# Designing a nanobody against a Paenibacillus lipoyl-binding domain

The target is a lipoyl-binding domain-containing protein from Paenibacillus.

Target sequence: MFIKYEVISPFRGMVESVLSQESSYVYEGESLFVIRTAERLVHISAEYNGVVTGLHVQPGDEIMPGMILAHMGESMHTILMGSD

Starting nanobody, numbered sequentially along the chain: QVQLQESGGGLVQPGGSLRLSCAASGLTRSYYYTGWFRQAPGKEREFVAMIDRNGRTTDYADSVKGRFTISRDNGKNTVYLQMDSLKPEDTAVYYCAAGKAIYFDAEDVNDYDSWGQGTQVTVSS

In silico complex, binder last:
């Protein structure tokens, strides 16, 4: 069992990179996306250890603020043993 | 509150190598990325390299790409900067820094919350 959350972009821009894959395990603080805004590249990081349960964008996609980029599931095993 | 301490600076001839270390203590698990910046006399502090918490993502300034390598030892809370093929223009005080923003620009000093005191690197002619 795991806690679900959404990775949402607060930026308008273009997806520069997707740094994870669906069904892959990611760690808290790991960069998941790089977004090209008008002036700079911005990293979006994972807030919790867990599994990428859905990816909704790919490199080159135009994105707007509030757009869901990924769905995440935090592993219950990680929660029970504490986050790292 | 994370405390950062750089070490490994020194004097080296052009073409030489140095390895800098950034040892972290305190609340190290609250920080998501570590960067190296440098500041030469009369210049603004500039980005050198960044590594995320787990070492999977790195980024480098164009001026050092291919010559510098950032890495980390997860068991020692230490980030390293291996500097090879050093040039006089690499002479600067090198600072390590840590940040915790979920959304961050690796090159923006304002996205780093904690800074070391710096270590001098001099590449002498």

Every structure and outcome here comes from prediction, and none has been measured.

## The CDR1 and CDR2 side

We begin with D52F in the binder's CDR2, where the aspartate hydrogen-bonds to the backbone of target S31. The change is a predicted gain, and this becomes the parent sequence. F52 packs against target S31 and H43, and binder I102 now also rests on target S45. The added contact surface probably outweighs the lost hydrogen bond.

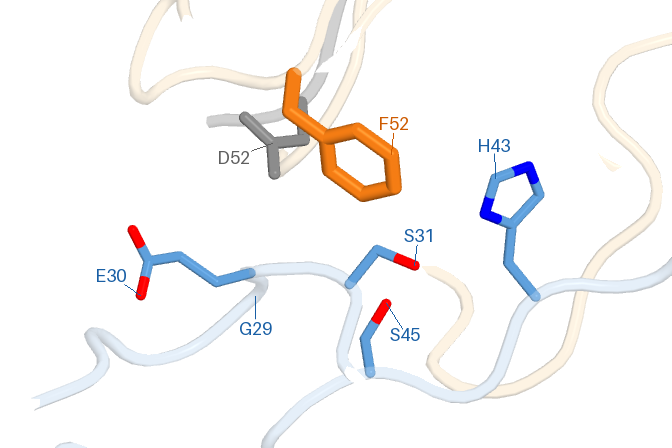
D52F beside target S31 and H43, with the old side chain gray, the new one orange and target residues blue. Each close-up shows one of several predicted models, with close polar atoms joined by dashes; a bond that most other predictions lack is treated as absent in the text.

Trial 2 combines Y32P, T57N and D59N. Y32, in CDR1, hydrogen-bonds to target E28 and lies against E28 and G29, while T57 and D59 only graze target L19 and H43, respectively. The modelled interaction gets much weaker, and no reliable pose emerges. Losing the tyrosine is a plausible cause, though the three changes cannot be separated.

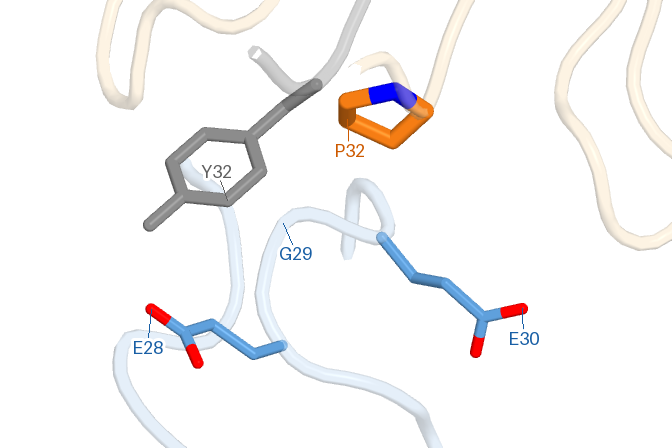
Y32P near target E28, G29 and E30.

Trial 3 makes R29H, T57Q, I102R and Y103T. Binder R29 has no lasting contact, and T57 brushes target L19. In CDR3, I102 pairs its backbone with target S45 and packs on S45 and E47, while Y103 covers target P10, F11 and I44. The predicted loss is large, with no dependable placement. Putting polar groups at two packing positions may be responsible.

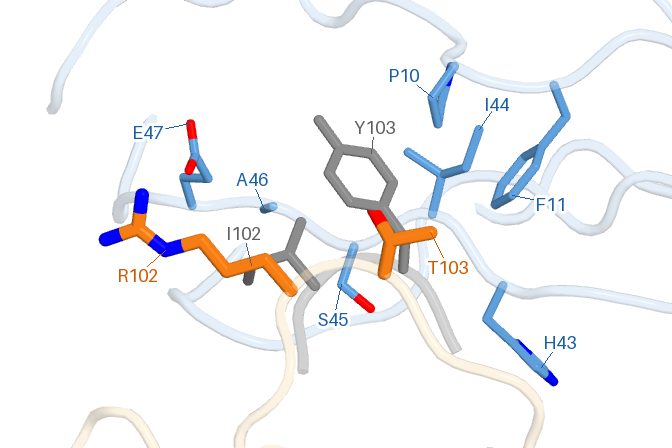
I102R and Y103T laid onto the earlier pose, near target P10, F11, I44, S45 and E47.

## CDR3 and the strand around target H43

Trial 4 is F104W alone. The phenylalanine lies against target H43, and their backbones share a hydrogen bond. The variant comes out behind in the prediction. Tryptophan keeps both contacts and adds a hydrogen bond to target S45, and binder D108 gains a salt bridge to target R40, so the contacts do not explain the loss.

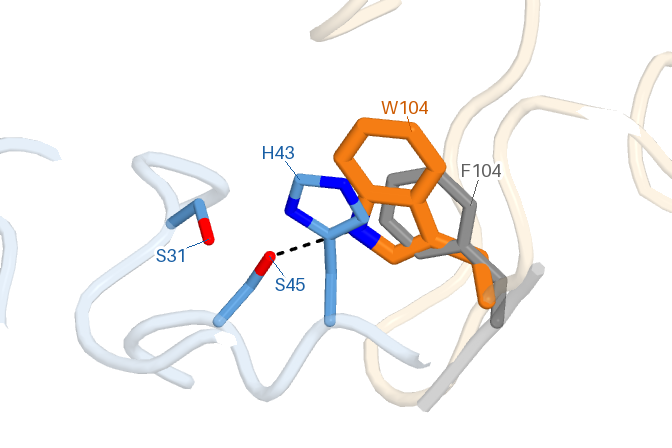
F104W with target S31, H43 and S45.

In trial 5, F104W comes with Y32R, D105N and D108Q. Y32 holds target E28 and G29, and F104 holds H43. D105 packs on target R40, which D108 only skims. This design is far less likely to bind, by the model, and finds no convincing pose. Removing the CDR1 ring and both negative charges near R40 could each contribute.

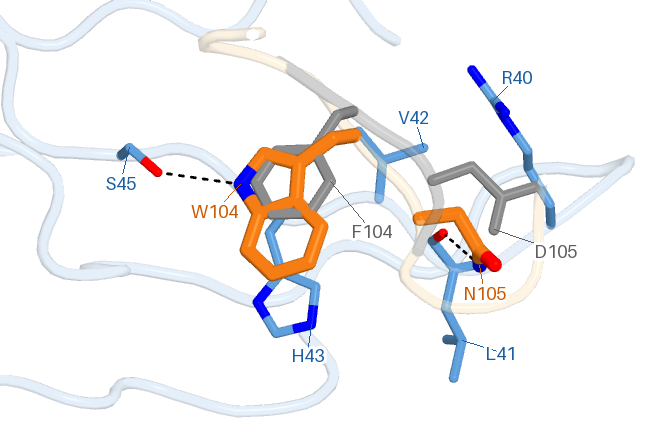
F104W and D105N along target R40 to H43 and S45.

Trial 6 brings F52N, I102L and F104L. Both phenylalanines touch target H43, F52 also touches S31, and I102 sits on target S45 and E47. We get a large predicted loss and no trustworthy complex. Perhaps H43 needs at least one of its aromatic neighbours, but no single change is isolated.

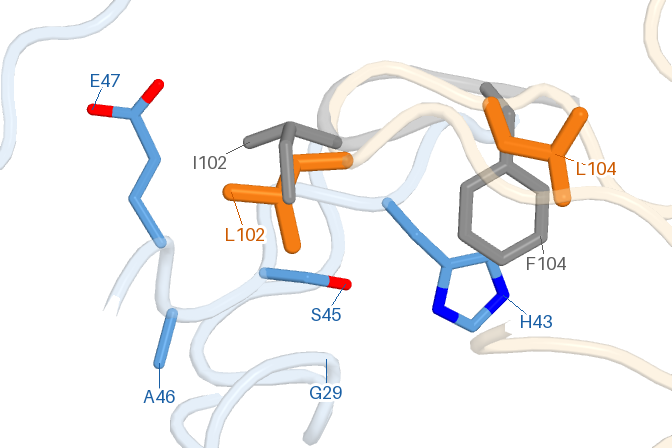
I102L and F104L laid onto the earlier pose, near target H43, S45 and E47.

Trial 7 tests N54S, F104Y and A106G. N54 brushes target E30 and A106 brushes H43, against which F104 packs. The variant falls far behind in the prediction, without a settled pose. The extra hydroxyl may fit poorly, or glycine may loosen the loop.

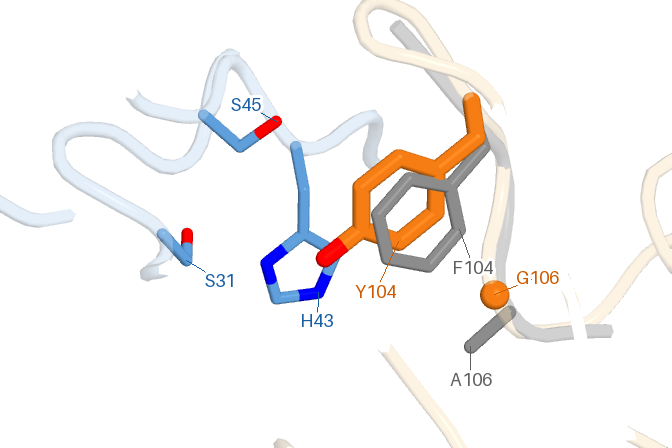
F104Y and A106G near target S31, H43 and S45.

Trial 8, I102V, takes one carbon from the side chain resting on target S45 and E47. The modelled interaction becomes much weaker, and the binder cannot be placed reliably. Valine can make the same backbone bond, so the lost packing may matter in this parent sequence.

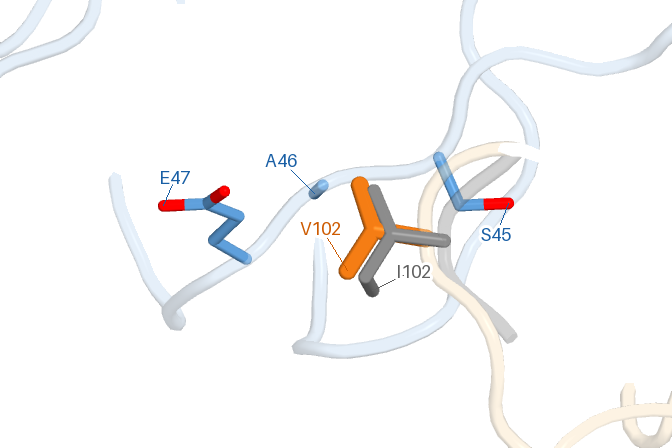
I102V beside target S45, A46 and E47.

Trial 9 joins F52P, Y103L and D105Y. F52 contacts target S31 and H43, Y103 covers P10, F11 and I44, and D105 meets R40. The result is a large predicted loss, with no credible pose. Proline could distort CDR2, and leucine offers less surface than a ring, but either explanation is a guess.

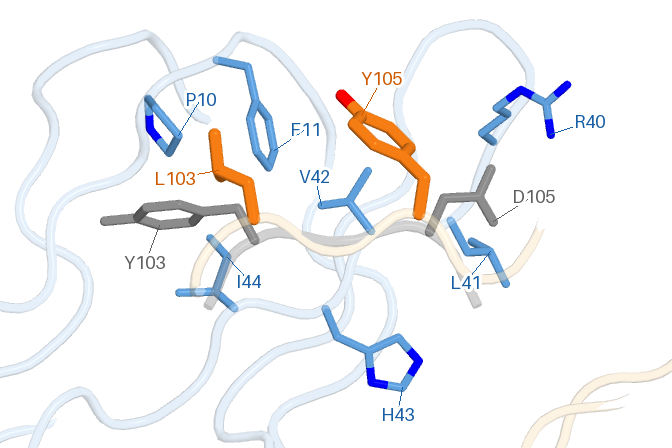
Y103L and D105Y near target P10, F11, R40 and I44.

Trial 10 changes only the tyrosine on target P10, F11 and I44, with Y103R. By the model, binding is far less likely, and no firm pose appears. That patch is nonpolar, so a flexible, charged side chain is probably a poor substitute for a flat ring.

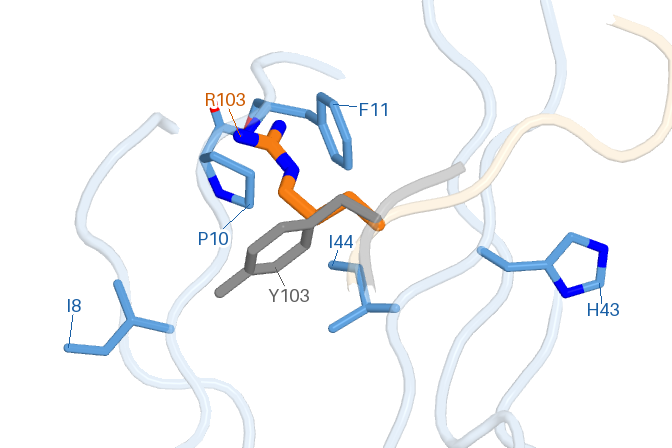
Y103R laid onto the earlier pose, near target P10, F11 and I44.

## CDR2 beside target H43

Trial 11, F52H, swaps the ring lying on target S31 and H43 for a smaller, more polar one. It comes out far behind in the prediction and has no reliable pose. Histidine may offer neither the packing of phenylalanine nor the hydrogen-bond geometry of the original aspartate.

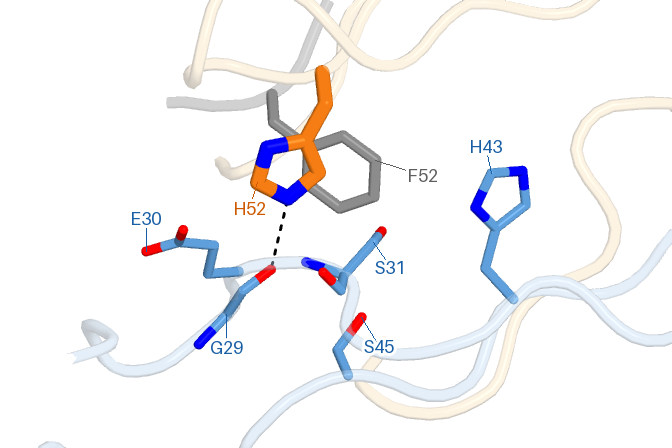
F52H near target S31 and H43.

Trial 12 is D59S, at a binder residue that just reaches target H43. The prediction is essentially unchanged, and we keep the parent sequence. Serine makes no steady contact, suggesting that this position contributes little.

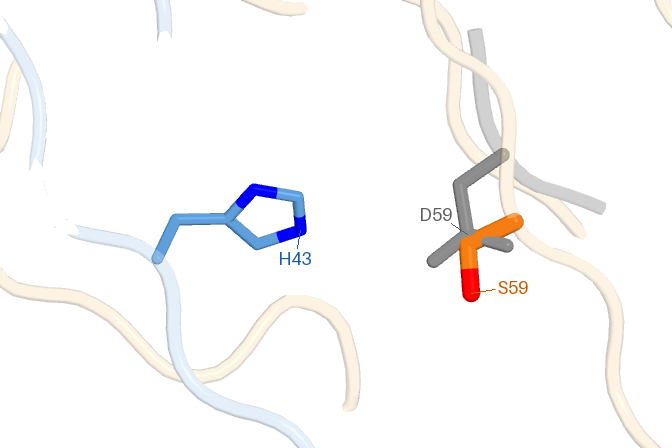
D59S near target H43.

## CDR3 from target E28 to R40

Trial 13 is I102Y. The isoleucine shares a backbone hydrogen bond with target S45 and packs on S45 and E47. The modelled interaction gets stronger, giving us a new parent sequence.

Y102 keeps the backbone bond, packs on target E28, A46 and E47, and hydrogen-bonds to E28. Its neighbour, binder Y103, now packs on and hydrogen-bonds to E47. A long ring tipped with a hydroxyl seems well suited to spanning the two glutamates.

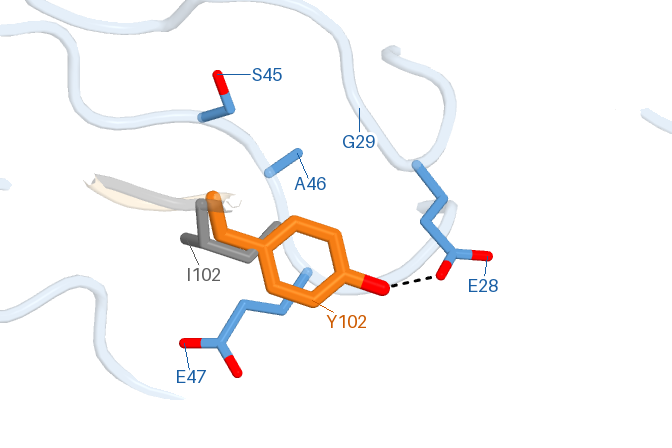
I102Y among target E28, S45, A46 and E47.

Trial 14 makes F104W in this new setting, where the phenylalanine still has its backbone bond and packing with target H43. The predicted loss is large, and the pose is no longer dependable. One possibility is that the bigger ring crowds binder F52, which also leans on H43.

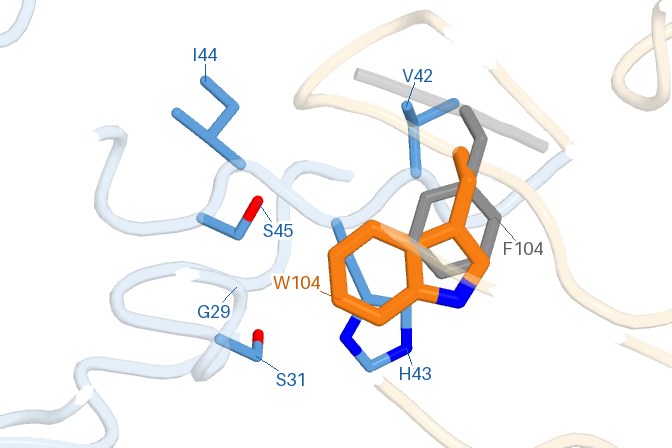
F104W beside target S31, H43 and S45.

Trial 15 combines F52D, T57L, Y102V and F104W. F52 touches target S31 and H43, and T57 grazes L19, S31 and H43. Y102 spans target E28 and S45 to E47, while F104 lies on H43. The combination comes out ahead in the prediction, and all four changes enter the parent sequence.

L57 packs on target L19 and H43, and W104 keeps the H43 contacts while hydrogen-bonding to S45. D52 has no steady contact. V102 retains the backbone bond and E47 packing but gives up E28. Binder M50 loses target H43, and binder Y103 loses E47.

Notice that valine at 102 and tryptophan at 104 each brought a predicted loss when introduced alone. Removing F52 may make room for the tryptophan while L57 supplies fresh packing, although no one change can take the credit.

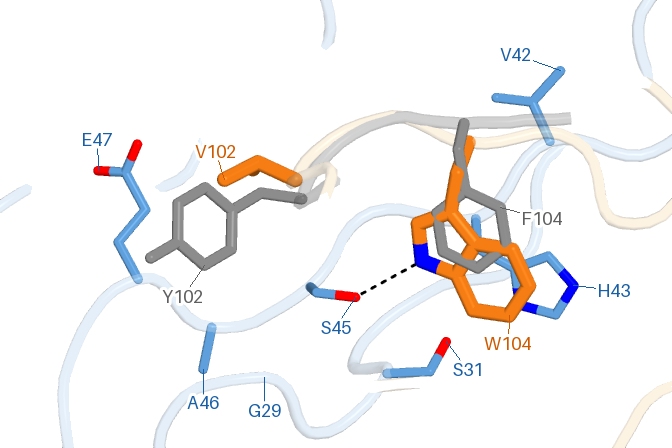
Y102V and F104W along target H43, S45 and E47.

Trial 16 is W104Y, replacing the ring that packs on target H43 and hydrogen-bonds to S45. The modelled interaction gets much weaker. Tyrosine keeps the packing and backbone bond with H43 but loses the bond to S45. New hydrogen bonds from binder D52, N54 and R56 to target S31, E30 and the L19 backbone do not compensate. In this setting, tryptophan's shape and ring NH appear to matter.

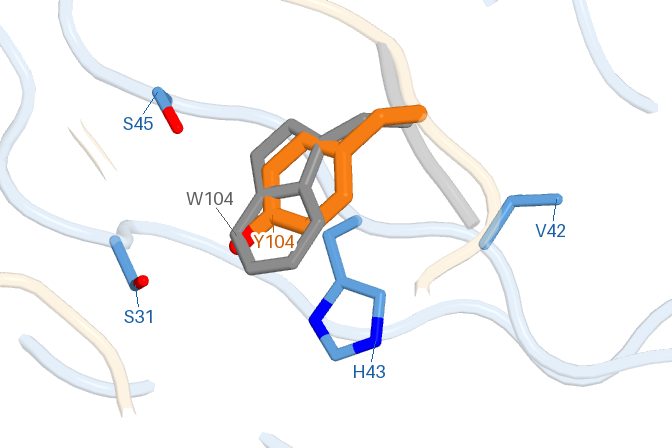
W104Y near target H43 and S45.

Trial 17 makes Y103T alone. Here the tyrosine covers target P10, F11 and I44 and hydrogen-bonds to the backbone of I8. The variant is far less likely to bind, by the model, and lacks a convincing pose. Threonine has a hydroxyl too, but is probably too short to cover the patch.

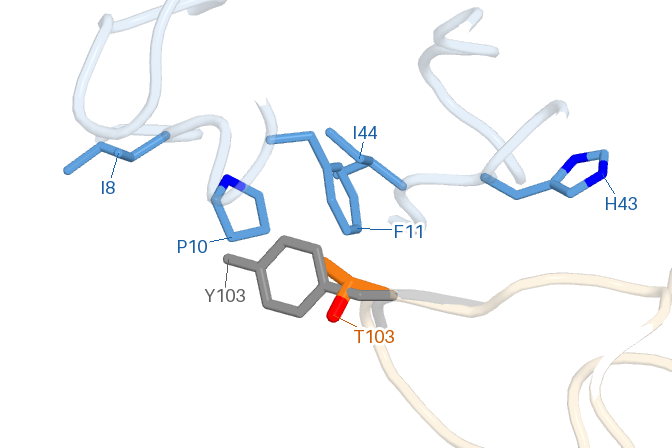
Y103T near target I8, P10, F11 and I44.

Trial 18 brings L57V, V102Y and D105S. L57 packs on target L19 and H43, V102 contacts S45 and E47, and D105 packs on and forms a salt bridge with R40. This is a predicted gain, and all three changes are carried forward.

V57 keeps only target L19. S105 still packs on R40, and trades the salt bridge for a hydrogen bond to the backbone of target L41. Y102 again bonds to target E28 and packs on E28 and S45 to E47, and Y103 regains its bond to E47. Trial 13 makes the tyrosine a likely contributor, but its share here is unknown.

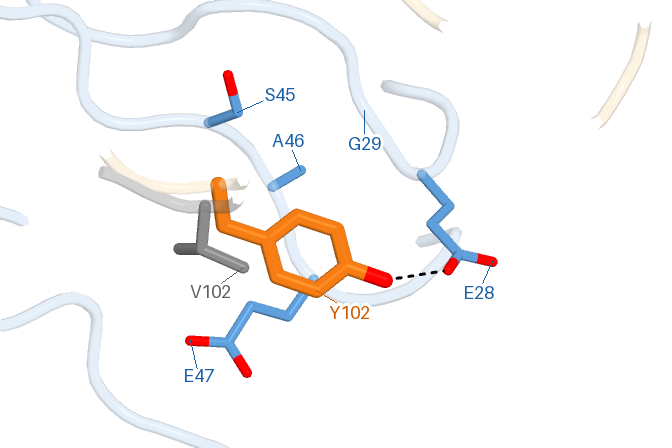
V102Y among target E28, S45, A46 and E47.

Trial 19 tests R53K, Y102H, Y103F and D108N. R53 and D108 lightly touch target E28 and R40, respectively. Y102 bridges target E28 and S45 to E47, while Y103 covers the nonpolar patch and bonds to E47. The variant comes out behind in the prediction.

K53 bonds to the backbone of target E28, and N108 still only skims R40. H102 hydrogen-bonds to target S45 and E47 but no longer reaches E28. F103 keeps the patch and loses the E47 bond. The missing tyrosine hydroxyls may explain the loss, though the changes are not separated.

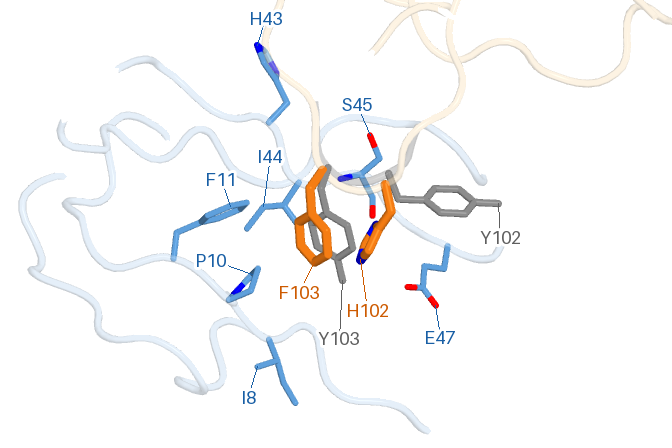
Y102H and Y103F near target P10, F11, I44, S45 and E47.

## The interface as a whole

The best design is that of trial 18. It differs from the start by T57V, I102Y, F104W and D105S, is far ahead of it in predicted binding, and has a confidently modelled interface.

Final sequence: QVQLQESGGGLVQPGGSLRLSCAASGLTRSYYYTGWFRQAPGKEREFVAMIDRNGRVTDYADSVKGRFTISRDNGKNTVYLQMDSLKPEDTAVYYCAAGKAYYWSAEDVNDYDSWGQGTQVTVSS

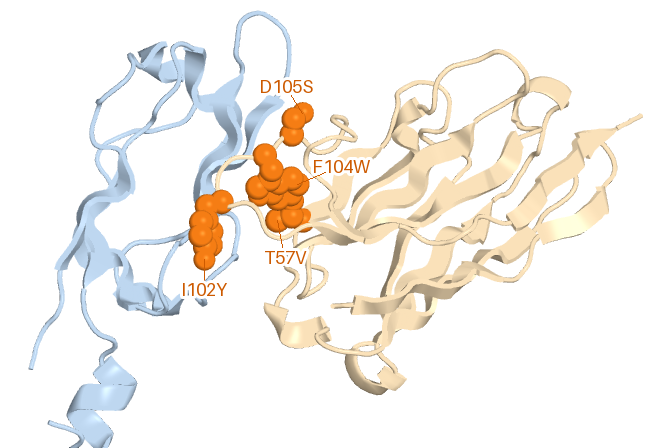
The final complex, with the target pale blue, the binder pale orange and side chains that differ from the start as orange spheres.

The predictions favor a CDR3 that runs along the target's strand, with backbone hydrogen bonds from binder 102 to target S45 and from binder 104 to target H43. They favor tyrosine at 102 to reach target E28, and tyrosine at 103 to cover P10, F11 and I44 and bond to E47. Tryptophan at 104 lies on target H43 and bonds to S45, but is favored only in designs that also have D52 and a nonpolar residue at 57.

Around that core, the preferred binder keeps Y32 on target E28 and G29, a nonpolar side chain at 57 on L19, and serine at 105 beside R40 and L41. These preferences rest on combined changes and are less certain, and a salt bridge to R40 appears dispensable.

The predictions argue against arginine or threonine at 103, tyrosine at 104, histidine at 52, and pairing F52 with W104. Above all, they suggest judging the side chains around target H43 together, since a change that loses alone can belong to a combination that comes out ahead.